# Fitting a helical minibinder to a DUF4783 domain

The binder covers a sheet of strands, and an adjoining loop, on a DUF4783 domain-containing protein from Bacteroidota. Tyrosines, isoleucine and leucine occupy the middle of this surface, with charged side chains around them. All structures and outcomes here are computed, so real binding may differ.

Target sequence: MKIYSILLVLPLFISLNQIKASTDDENIEKIIQFIKNVDAKKLSGYFNTTIDLELGDIDGSYSKTQAEIIINDFFKTNPAKSFTLNHQGSSDDGSKYIIGTYKCSATEYRVYILLKKQSDELLIYQLQFEED

Starting binder, an 86-residue minibinder: QSEKEKKQKLFRKAFRLFKKLFRKVEKKEKKGKGKKKGKKKEELKEELFEFFDELIFFQFNPGGDPEELKKFLKEMEKFLEELEKQ

Predicted structure:
């Protein structure tokens, strides 16, 4: 009888407010979801003003707006069947990285995402899609 | 500007080697049999990601020392040699 009341309180305490306010891990989860959902617009919200992008024949520095266009075209041409996390890590200066696997119909990409904290924002500075 | 270019060149070289190592470790996991090799592979993976942690620190930290990254690159090359012998 009383166990039911405890279970209801636990989900409310773990509410989105605490998770969203507390960690870079929440932002990393959002980045993963935006890649899974092939949402270049939302993903670009995490781009630094200049981002290093490697993708197919592309290897260069691009503005946030240019990189969004490039990534959106890639997502439309190669829609994800899945995106899974292989590894993530960080360094003492607040830099972080994500290594994931982006699977689509005919091929598979290893994805490298390098991030840095800038003015309390976690931003993507480098993004690579390496074909298997 | 020459120093910045040298630093960036070194970073890209180390990053390429890390990616090569990571794929080789993954291929050995798929081929691997028996749990004896699992412990050695786990140690290699841990050390591989420790190198990547330091590589990322080098890339984004203004005080990153190219000589430290060169040492890491040599250690990664040794790991590659060990993996290719197996």
């Amino acid at each position: 009888m009383k166990i039911y009341s405890i279970l209801l309180v636990l989900p409310l305490f773990i509410s989105l407010n605490q998770i969203k306010a507390s960690t870079d891990d929440e932002n990393i989860e959002k980045i993963i979801q935006f890649i899974k959902n092939v949402d270049a617009k939302k993903l670009s919200g995490y781009f630094n003003t200049t981002i290093d992008l490697e993708l197919g024949d592309i290897d260069g520095s691009y503005s946030k707006t240019q990189a969004e266009i490039i990534i959106n075209d890639f997502f439309k041409t190669n829609p994800a069947k899945s995106f899974t996390l292989n590894h993530q890590g960080s360094s003492d200066d607040g830099s972080k990285y994500i290594i994931g696997t982006y699977k689509c119909s005919a091929t598979e990409y290893r994805v490298y995402i390098l991030l840095k904290k800038q003015s309390d924002e976690l931003l993507i500075y480098q993004l690579q899609f390496e074909e298997d | 500007q020459s120093e910045k270019e040298k630093k960036q060149k070194l970073f890209r070289k180390a990053f390429r080697l890390f990616k090569k190592l990571f794929r080789k470790v993954e291929k050995k996991e798929k081929k691997g049999k028996g749990k004896k090799k699992g412990k050695k592979k786990e140690e290699l993976k841990e050390e591989l990601f420790e190198f990547f942690d330091e590589l990322i620190f080098f890339q984004f930290n203004p005080g990153g020392d190219p000589e430290e990254l060169k040492k890491f690159l040599k250690e990664m090359e040794k790991f590659l040699e060990e993996l290719e012998k197996q």

Each candidate carries mutations in the best design so far, initially the starting binder, and is compared with it.

## The charged rim and aromatic core

Candidate 1. Binder Arg12 forms salt bridges with target Glu54 and Asp59, Glu26 pairs with target Arg110, and Asn61 grazes target Asp93. Do p.Arg12His, p.Glu26Gln and p.Asn61Ala impair binding?

Result: Yes, predicted binding is severely impaired. No reliable bound arrangement emerges. Removing two complementary charges may be responsible, though no mutation is tested alone.

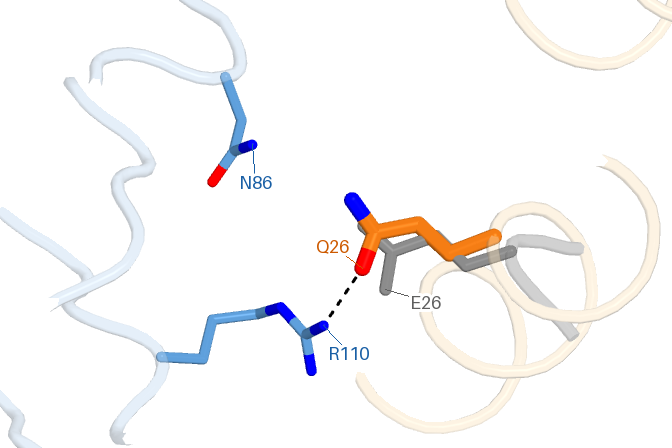
p.Glu26Gln beside target Asn86 and Arg110, with the old side chain gray, the new one orange and target residues blue. Here and below, any dashes link polar atoms that lie close in one sampled model; the text goes by what most predictions agree on, which may be fewer bonds.

Candidate 2. Binder Phe52 rests on target Tyr97 and Ile99, while Asn61 lies near target Asp93. Would ordering p.Phe52Trp with p.Asn61Glu give a better binder?

Result: No, it is predicted to be far worse, and its placement is uncertain. Tryptophan may crowd the interface, or glutamate may repel Asp93.

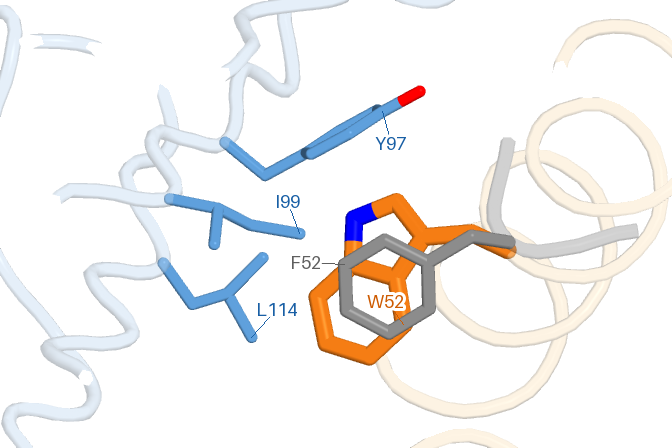
p.Phe52Trp with target Tyr97, Ile99 and Leu114.

Candidate 3. Binder Lys19 touches target Tyr112 and hydrogen-bonds to Gln128. Arg23 pairs with target Glu130 and Asp132 despite nearby Arg110, and Asp53 hydrogen-bonds to target Tyr97. Where does a variant with p.Lys19Phe, p.Arg23Leu and p.Asp53Gly stand?

Result: Far behind in predicted binding, with no dependable docking. None of the replacements can make those polar bonds, and glycine may also loosen helix 2.

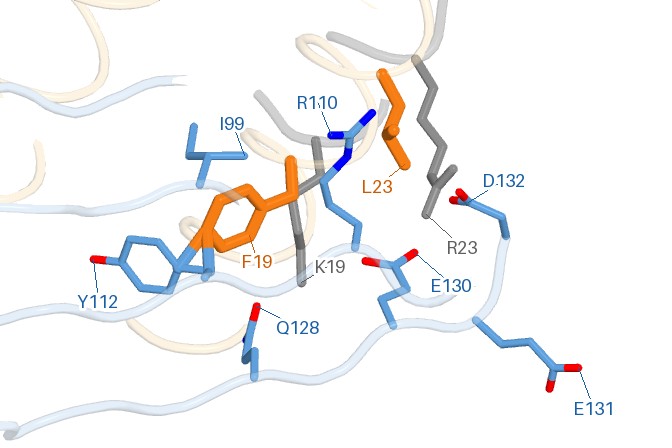
p.Arg23Leu and p.Lys19Phe near target Arg110, Tyr112, Gln128, Glu130 and Asp132.

Candidate 4. Binder Phe15 covers target Tyr112, Leu114 and Gln128, Arg23 reaches target Glu130 and Asp132, and Phe49 lies against target His87 and Ile99. Do p.Phe15Met, p.Arg23Ala and p.Phe49Arg weaken binding?

Result: Yes, drastically in the prediction, which settles on no clear complex. Losing two aromatic rings and the arginine's salt bridges together could explain this.

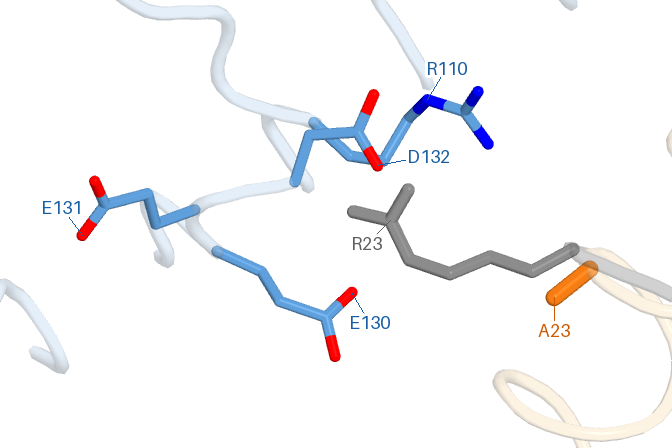
p.Arg23Ala, overlaid on the earlier design's pose, near target Arg110, Glu130, Glu131 and Asp132.

Candidate 5. In helix 1, binder Phe18 sits on target Ile99 and Tyr112, and Glu26 pairs with target Arg110. Would p.Phe18Arg with p.Glu26Lys be an upgrade?

Result: No, a much poorer binder is expected, and its position is unresolved. Arginine probably suits the hydrophobic patch badly, while lysine would face a like charge.

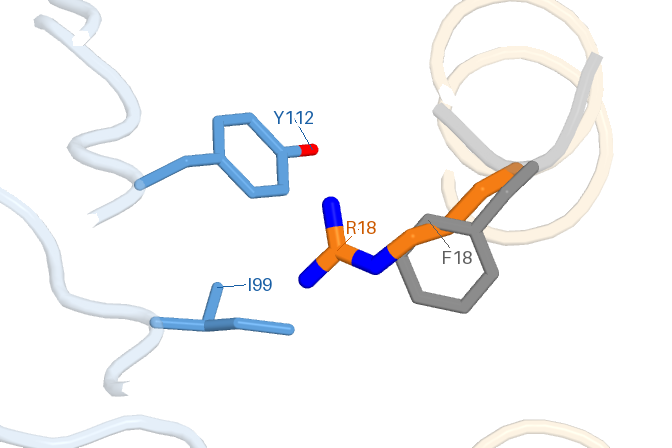
p.Phe18Arg, overlaid on the earlier design's pose, with target Ile99 and Tyr112.

## Around the target's Tyr97, Ile99 and Leu114

Candidate 6. Binder Lys28 has no lasting target contact, while Ile56 in helix 2 leans on target Tyr97 and Leu114. How does p.Lys28Leu with p.Ile56Val compare with the best design so far?

Result: It comes out ahead in predicted binding, and both mutations are carried forward. Val56 keeps both partners, and Leu28 stays off the target. Binder Phe60 gains target Leu115, while Asp53 stops packing against target Tyr97. The smaller valine may let the helix settle closer, but leucine could also contribute.

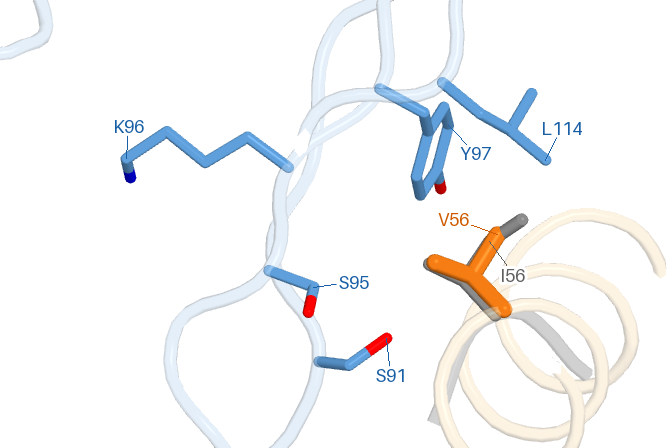
p.Ile56Val among target Ser91, Ser95, Lys96, Tyr97 and Leu114.

Candidate 7. In this design, binder Phe11 touches target Gln126, and Phe22 lies against target Arg110. Do p.Phe11Ser and p.Phe22Leu harm binding?

Result: Yes, the computed loss is large. Ser11 loses its hold, Leu22 only brushes target Ile99, Arg110 and Tyr112, and binder Arg23 no longer packs against target Asp132. The smaller side chains probably leave helix 1 poorly supported.

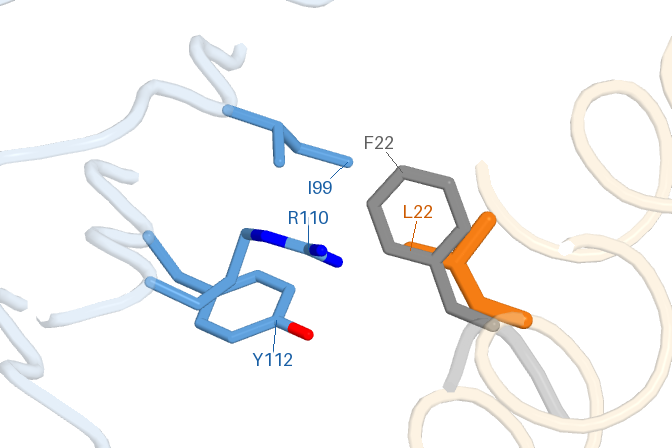
p.Phe22Leu with target Ile99, Arg110 and Tyr112.

Candidate 8. Binder Glu42 makes no steady target contact, Phe52 now spans target Tyr97, Ile99 and Leu114, and Gln59 skims target Asp52 and Gln126. Would ordering p.Glu42Lys, p.Phe52Met and p.Gln59Arg give a better binder?

Result: Yes, a better one is predicted, and all three are kept. Arg59 forms a salt bridge with target Asp52, hydrogen-bonds to Gln126 and lies against Leu114. Met52 retains only Tyr97, Lys42 stays clear, and binder Val56 gains target Ser91. Arginine's reach and charge are a plausible cause, although its effect is not isolated.

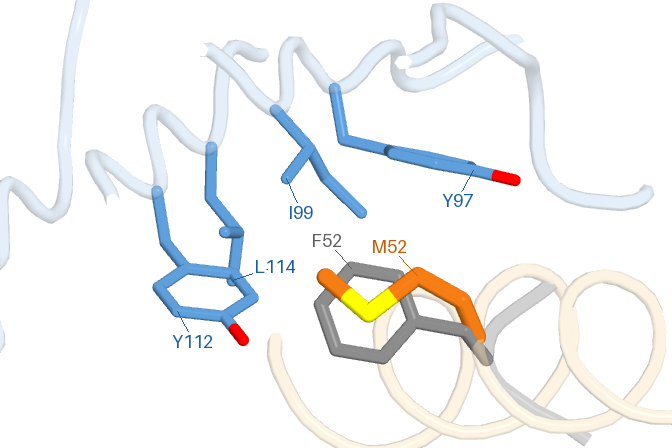
p.Phe52Met with target Tyr97, Ile99, Tyr112 and Leu114.

Candidate 9. Binder Phe57 meets Asp93 in the target's loop, while Glu50 and Phe72 have no regular target partners. Where do p.Glu50Ser, p.Phe57Tyr and p.Phe72Leu leave the design?

Result: About level in predicted binding, so they are not adopted. Tyr57 still meets Asp93, presumably because the ring is preserved, and the other two remain off the target. Binder Val56 gains target Ser95, while Phe15 loses target Leu114.

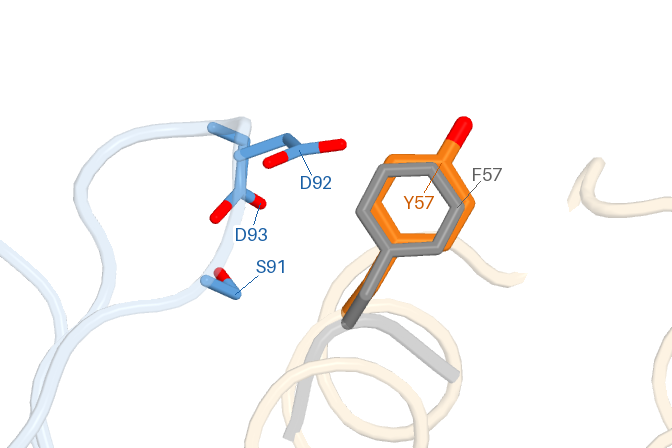
p.Phe57Tyr beside target Ser91, Asp92 and Asp93.

Candidate 10. Binder Phe22 contacts target Ile99 and Arg110, and Val56 contacts target Ser91, Tyr97 and Leu114. Do p.Phe22Gln and p.Val56Gln impair binding?

Result: Yes, modelled binding weakens. Gln22 loses Ile99 but hydrogen-bonds to target Tyr112. Gln56 keeps its neighbors and adds hydrogen bonds to target Ser95 and the backbone of Lys96 and Leu115. These bonds may not repay the cost of pulling polar groups out of water and giving up hydrophobic packing.

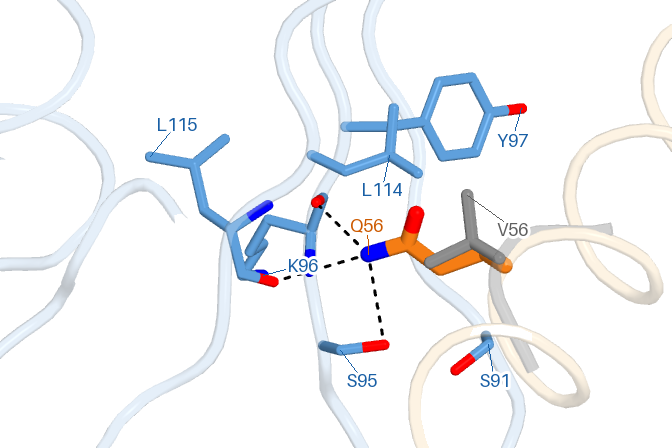
p.Val56Gln among target Ser91, Ser95, Lys96, Tyr97, Leu114 and Leu115.

## The target's His87 and the interface margins

Candidate 11. Binder Phe49 rests on target His87 and Ile99, with its backbone hydrogen-bonded to Tyr97. Phe57 touches target Asp93, and Lys4 has no steady partner on the target. Would p.Lys4Glu, p.Phe49Tyr and p.Phe57Tyr yield a better binder?

Result: No, the prediction is for an equivalent one. Both tyrosines reproduce the phenylalanine contacts, and Glu4 stays off the target.

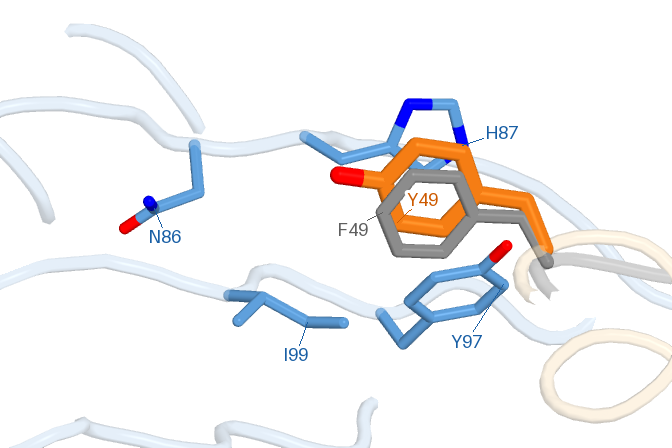
p.Phe49Tyr with target Asn86, His87, Tyr97 and Ile99.

Candidate 12. Binder Ser2 has no lasting target contact, and Phe49 still sits by target His87, Tyr97 and Ile99. Where does p.Ser2Thr with p.Phe49Tyr stand?

Result: Roughly even with the best design so far in predicted binding. Thr2 gains no contact and Tyr49 keeps the old ones, so its hydroxyl appears to add little.

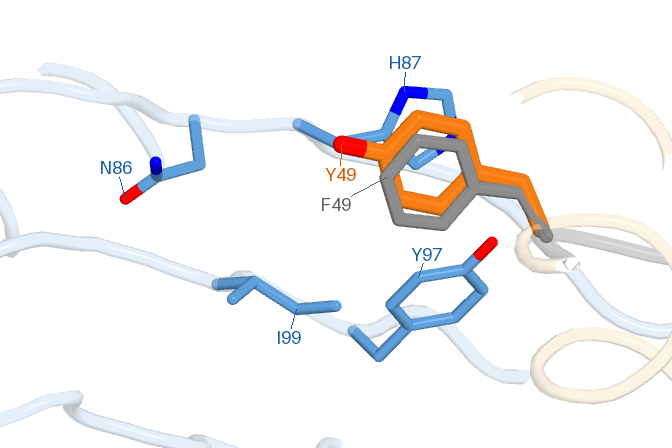
p.Phe49Tyr near target Asn86, His87, Tyr97 and Ile99.

Candidate 13. Binder Phe49 covers target His87 and Ile99, and Phe57 borders target Asp93. Do p.Phe49Tyr and p.Phe57Tyr, with nothing else changed, impair binding?

Result: No, predicted binding is left intact. Both rings keep their partners. Binder Arg23 gains a hydrogen bond to the backbone of target Glu130, and Asp53 packs against target Tyr97, with no evident benefit.

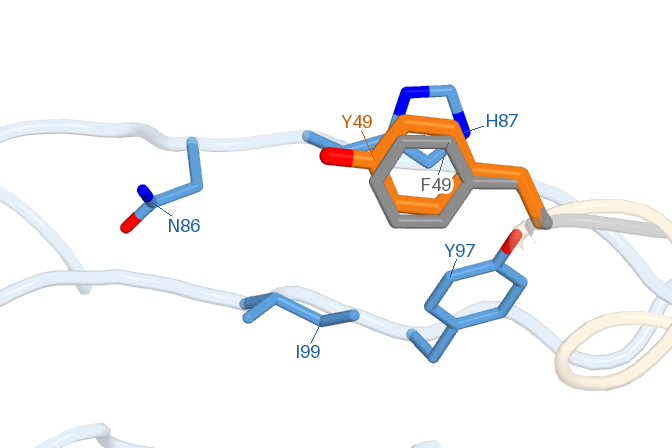
p.Phe49Tyr alongside target Asn86, His87, Tyr97 and Ile99.

Candidate 14. Neither binder Phe51 in helix 2 nor Lys78 in helix 3 consistently touches the target. Would ordering p.Phe51Asp with p.Lys78Ala improve on the best design so far?

Result: No, comparable binding is expected. Binder Asp53 gains packing against target Tyr97, but neither new residue engages the target, which may explain the tolerance.

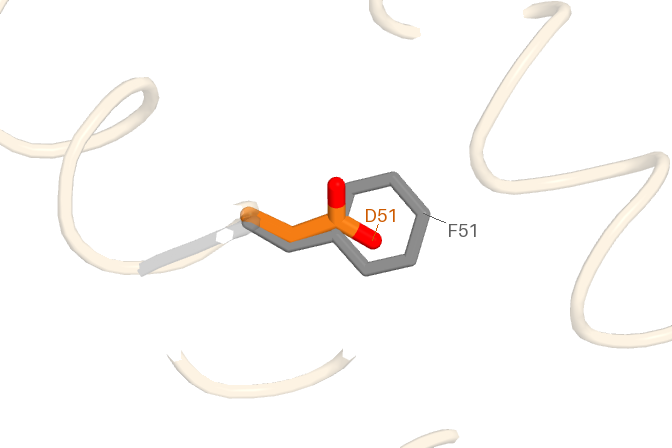
p.Phe51Asp, with no target residue close enough to draw.

Candidate 15. Binder Arg12 pairs with target Asp59, while Lys39 lies in a loop without steady target contact. How does p.Arg12Lys with p.Lys39Glu compare?

Result: It is level in predicted binding. Lys12 preserves the salt bridge and Glu39 stays clear, suggesting that either positive side chain serves at position 12.

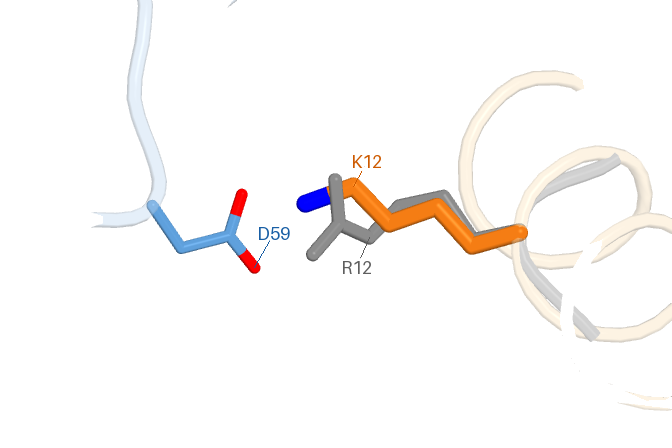
p.Arg12Lys with target Asp59.

Candidate 16. Binder Lys45 has no stable target contact, Phe49 meets target His87 and Ile99, and Phe57 meets target Asp93. Do p.Lys45Ile, p.Phe49Tyr and p.Phe57Tyr impair binding?

Result: Yes, predicted binding drops. The tyrosines keep their contacts and were neutral in candidate 13, which implicates Ile45 in this combination. Among other shifts, binder Phe15 loses target Leu114 and Phe18 loses target Ile99. Ile45 itself stays off the target, so its contacts do not explain the effect.

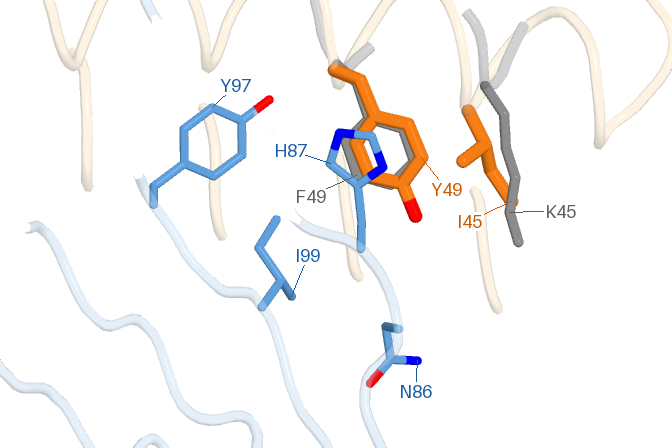
p.Phe49Tyr and p.Lys45Ile with target Asn86, His87, Tyr97 and Ile99.

## The overall best design

Candidate 8 is the overall best, predicted to bind better than the start through a confidently modelled interface. It carries p.Lys28Leu, p.Glu42Lys, p.Phe52Met, p.Ile56Val and p.Gln59Arg.

Final sequence: QSEKEKKQKLFRKAFRLFKKLFRKVEKLEKKGKGKKKGKKKKELKEELFEFMDELVFFRFNPGGDPEELKKFLKEMEKFLEELEKQ

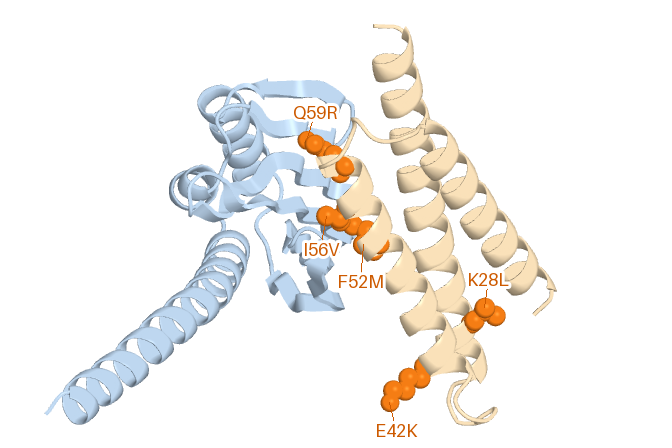
The final complex, with the target pale blue, the binder pale orange and side chains that differ from the start as orange spheres.

## What this target wants

The predictions favor hydrophobic cover over target Tyr97, Ile99, Tyr112 and Leu114. Binder Phe15, Phe18, Phe22, Phe49 and Phe60 supply rings, alongside flexible Met52 and compact Val56. Phenylalanine and tyrosine appear interchangeable at binder positions 49 and 57.

Around this core, they favor matched charges: binder Arg12 or Lys12 at target Asp59, Lys19 at target Glu54, Arg23 at target Glu130 and Asp132, Glu26 at target Arg110, and Arg59 at target Asp52. Binder Asp53 adds a hydrogen bond to target Tyr97.

The mutations came in groups, so individual blame is tentative. The predictions discourage removing those charges, putting polar or charged residues in the core, shrinking binder Phe11 and Phe22, and combining Trp52 with Glu61. Ile45 also appears unfavorable, so even positions off the interface deserve care.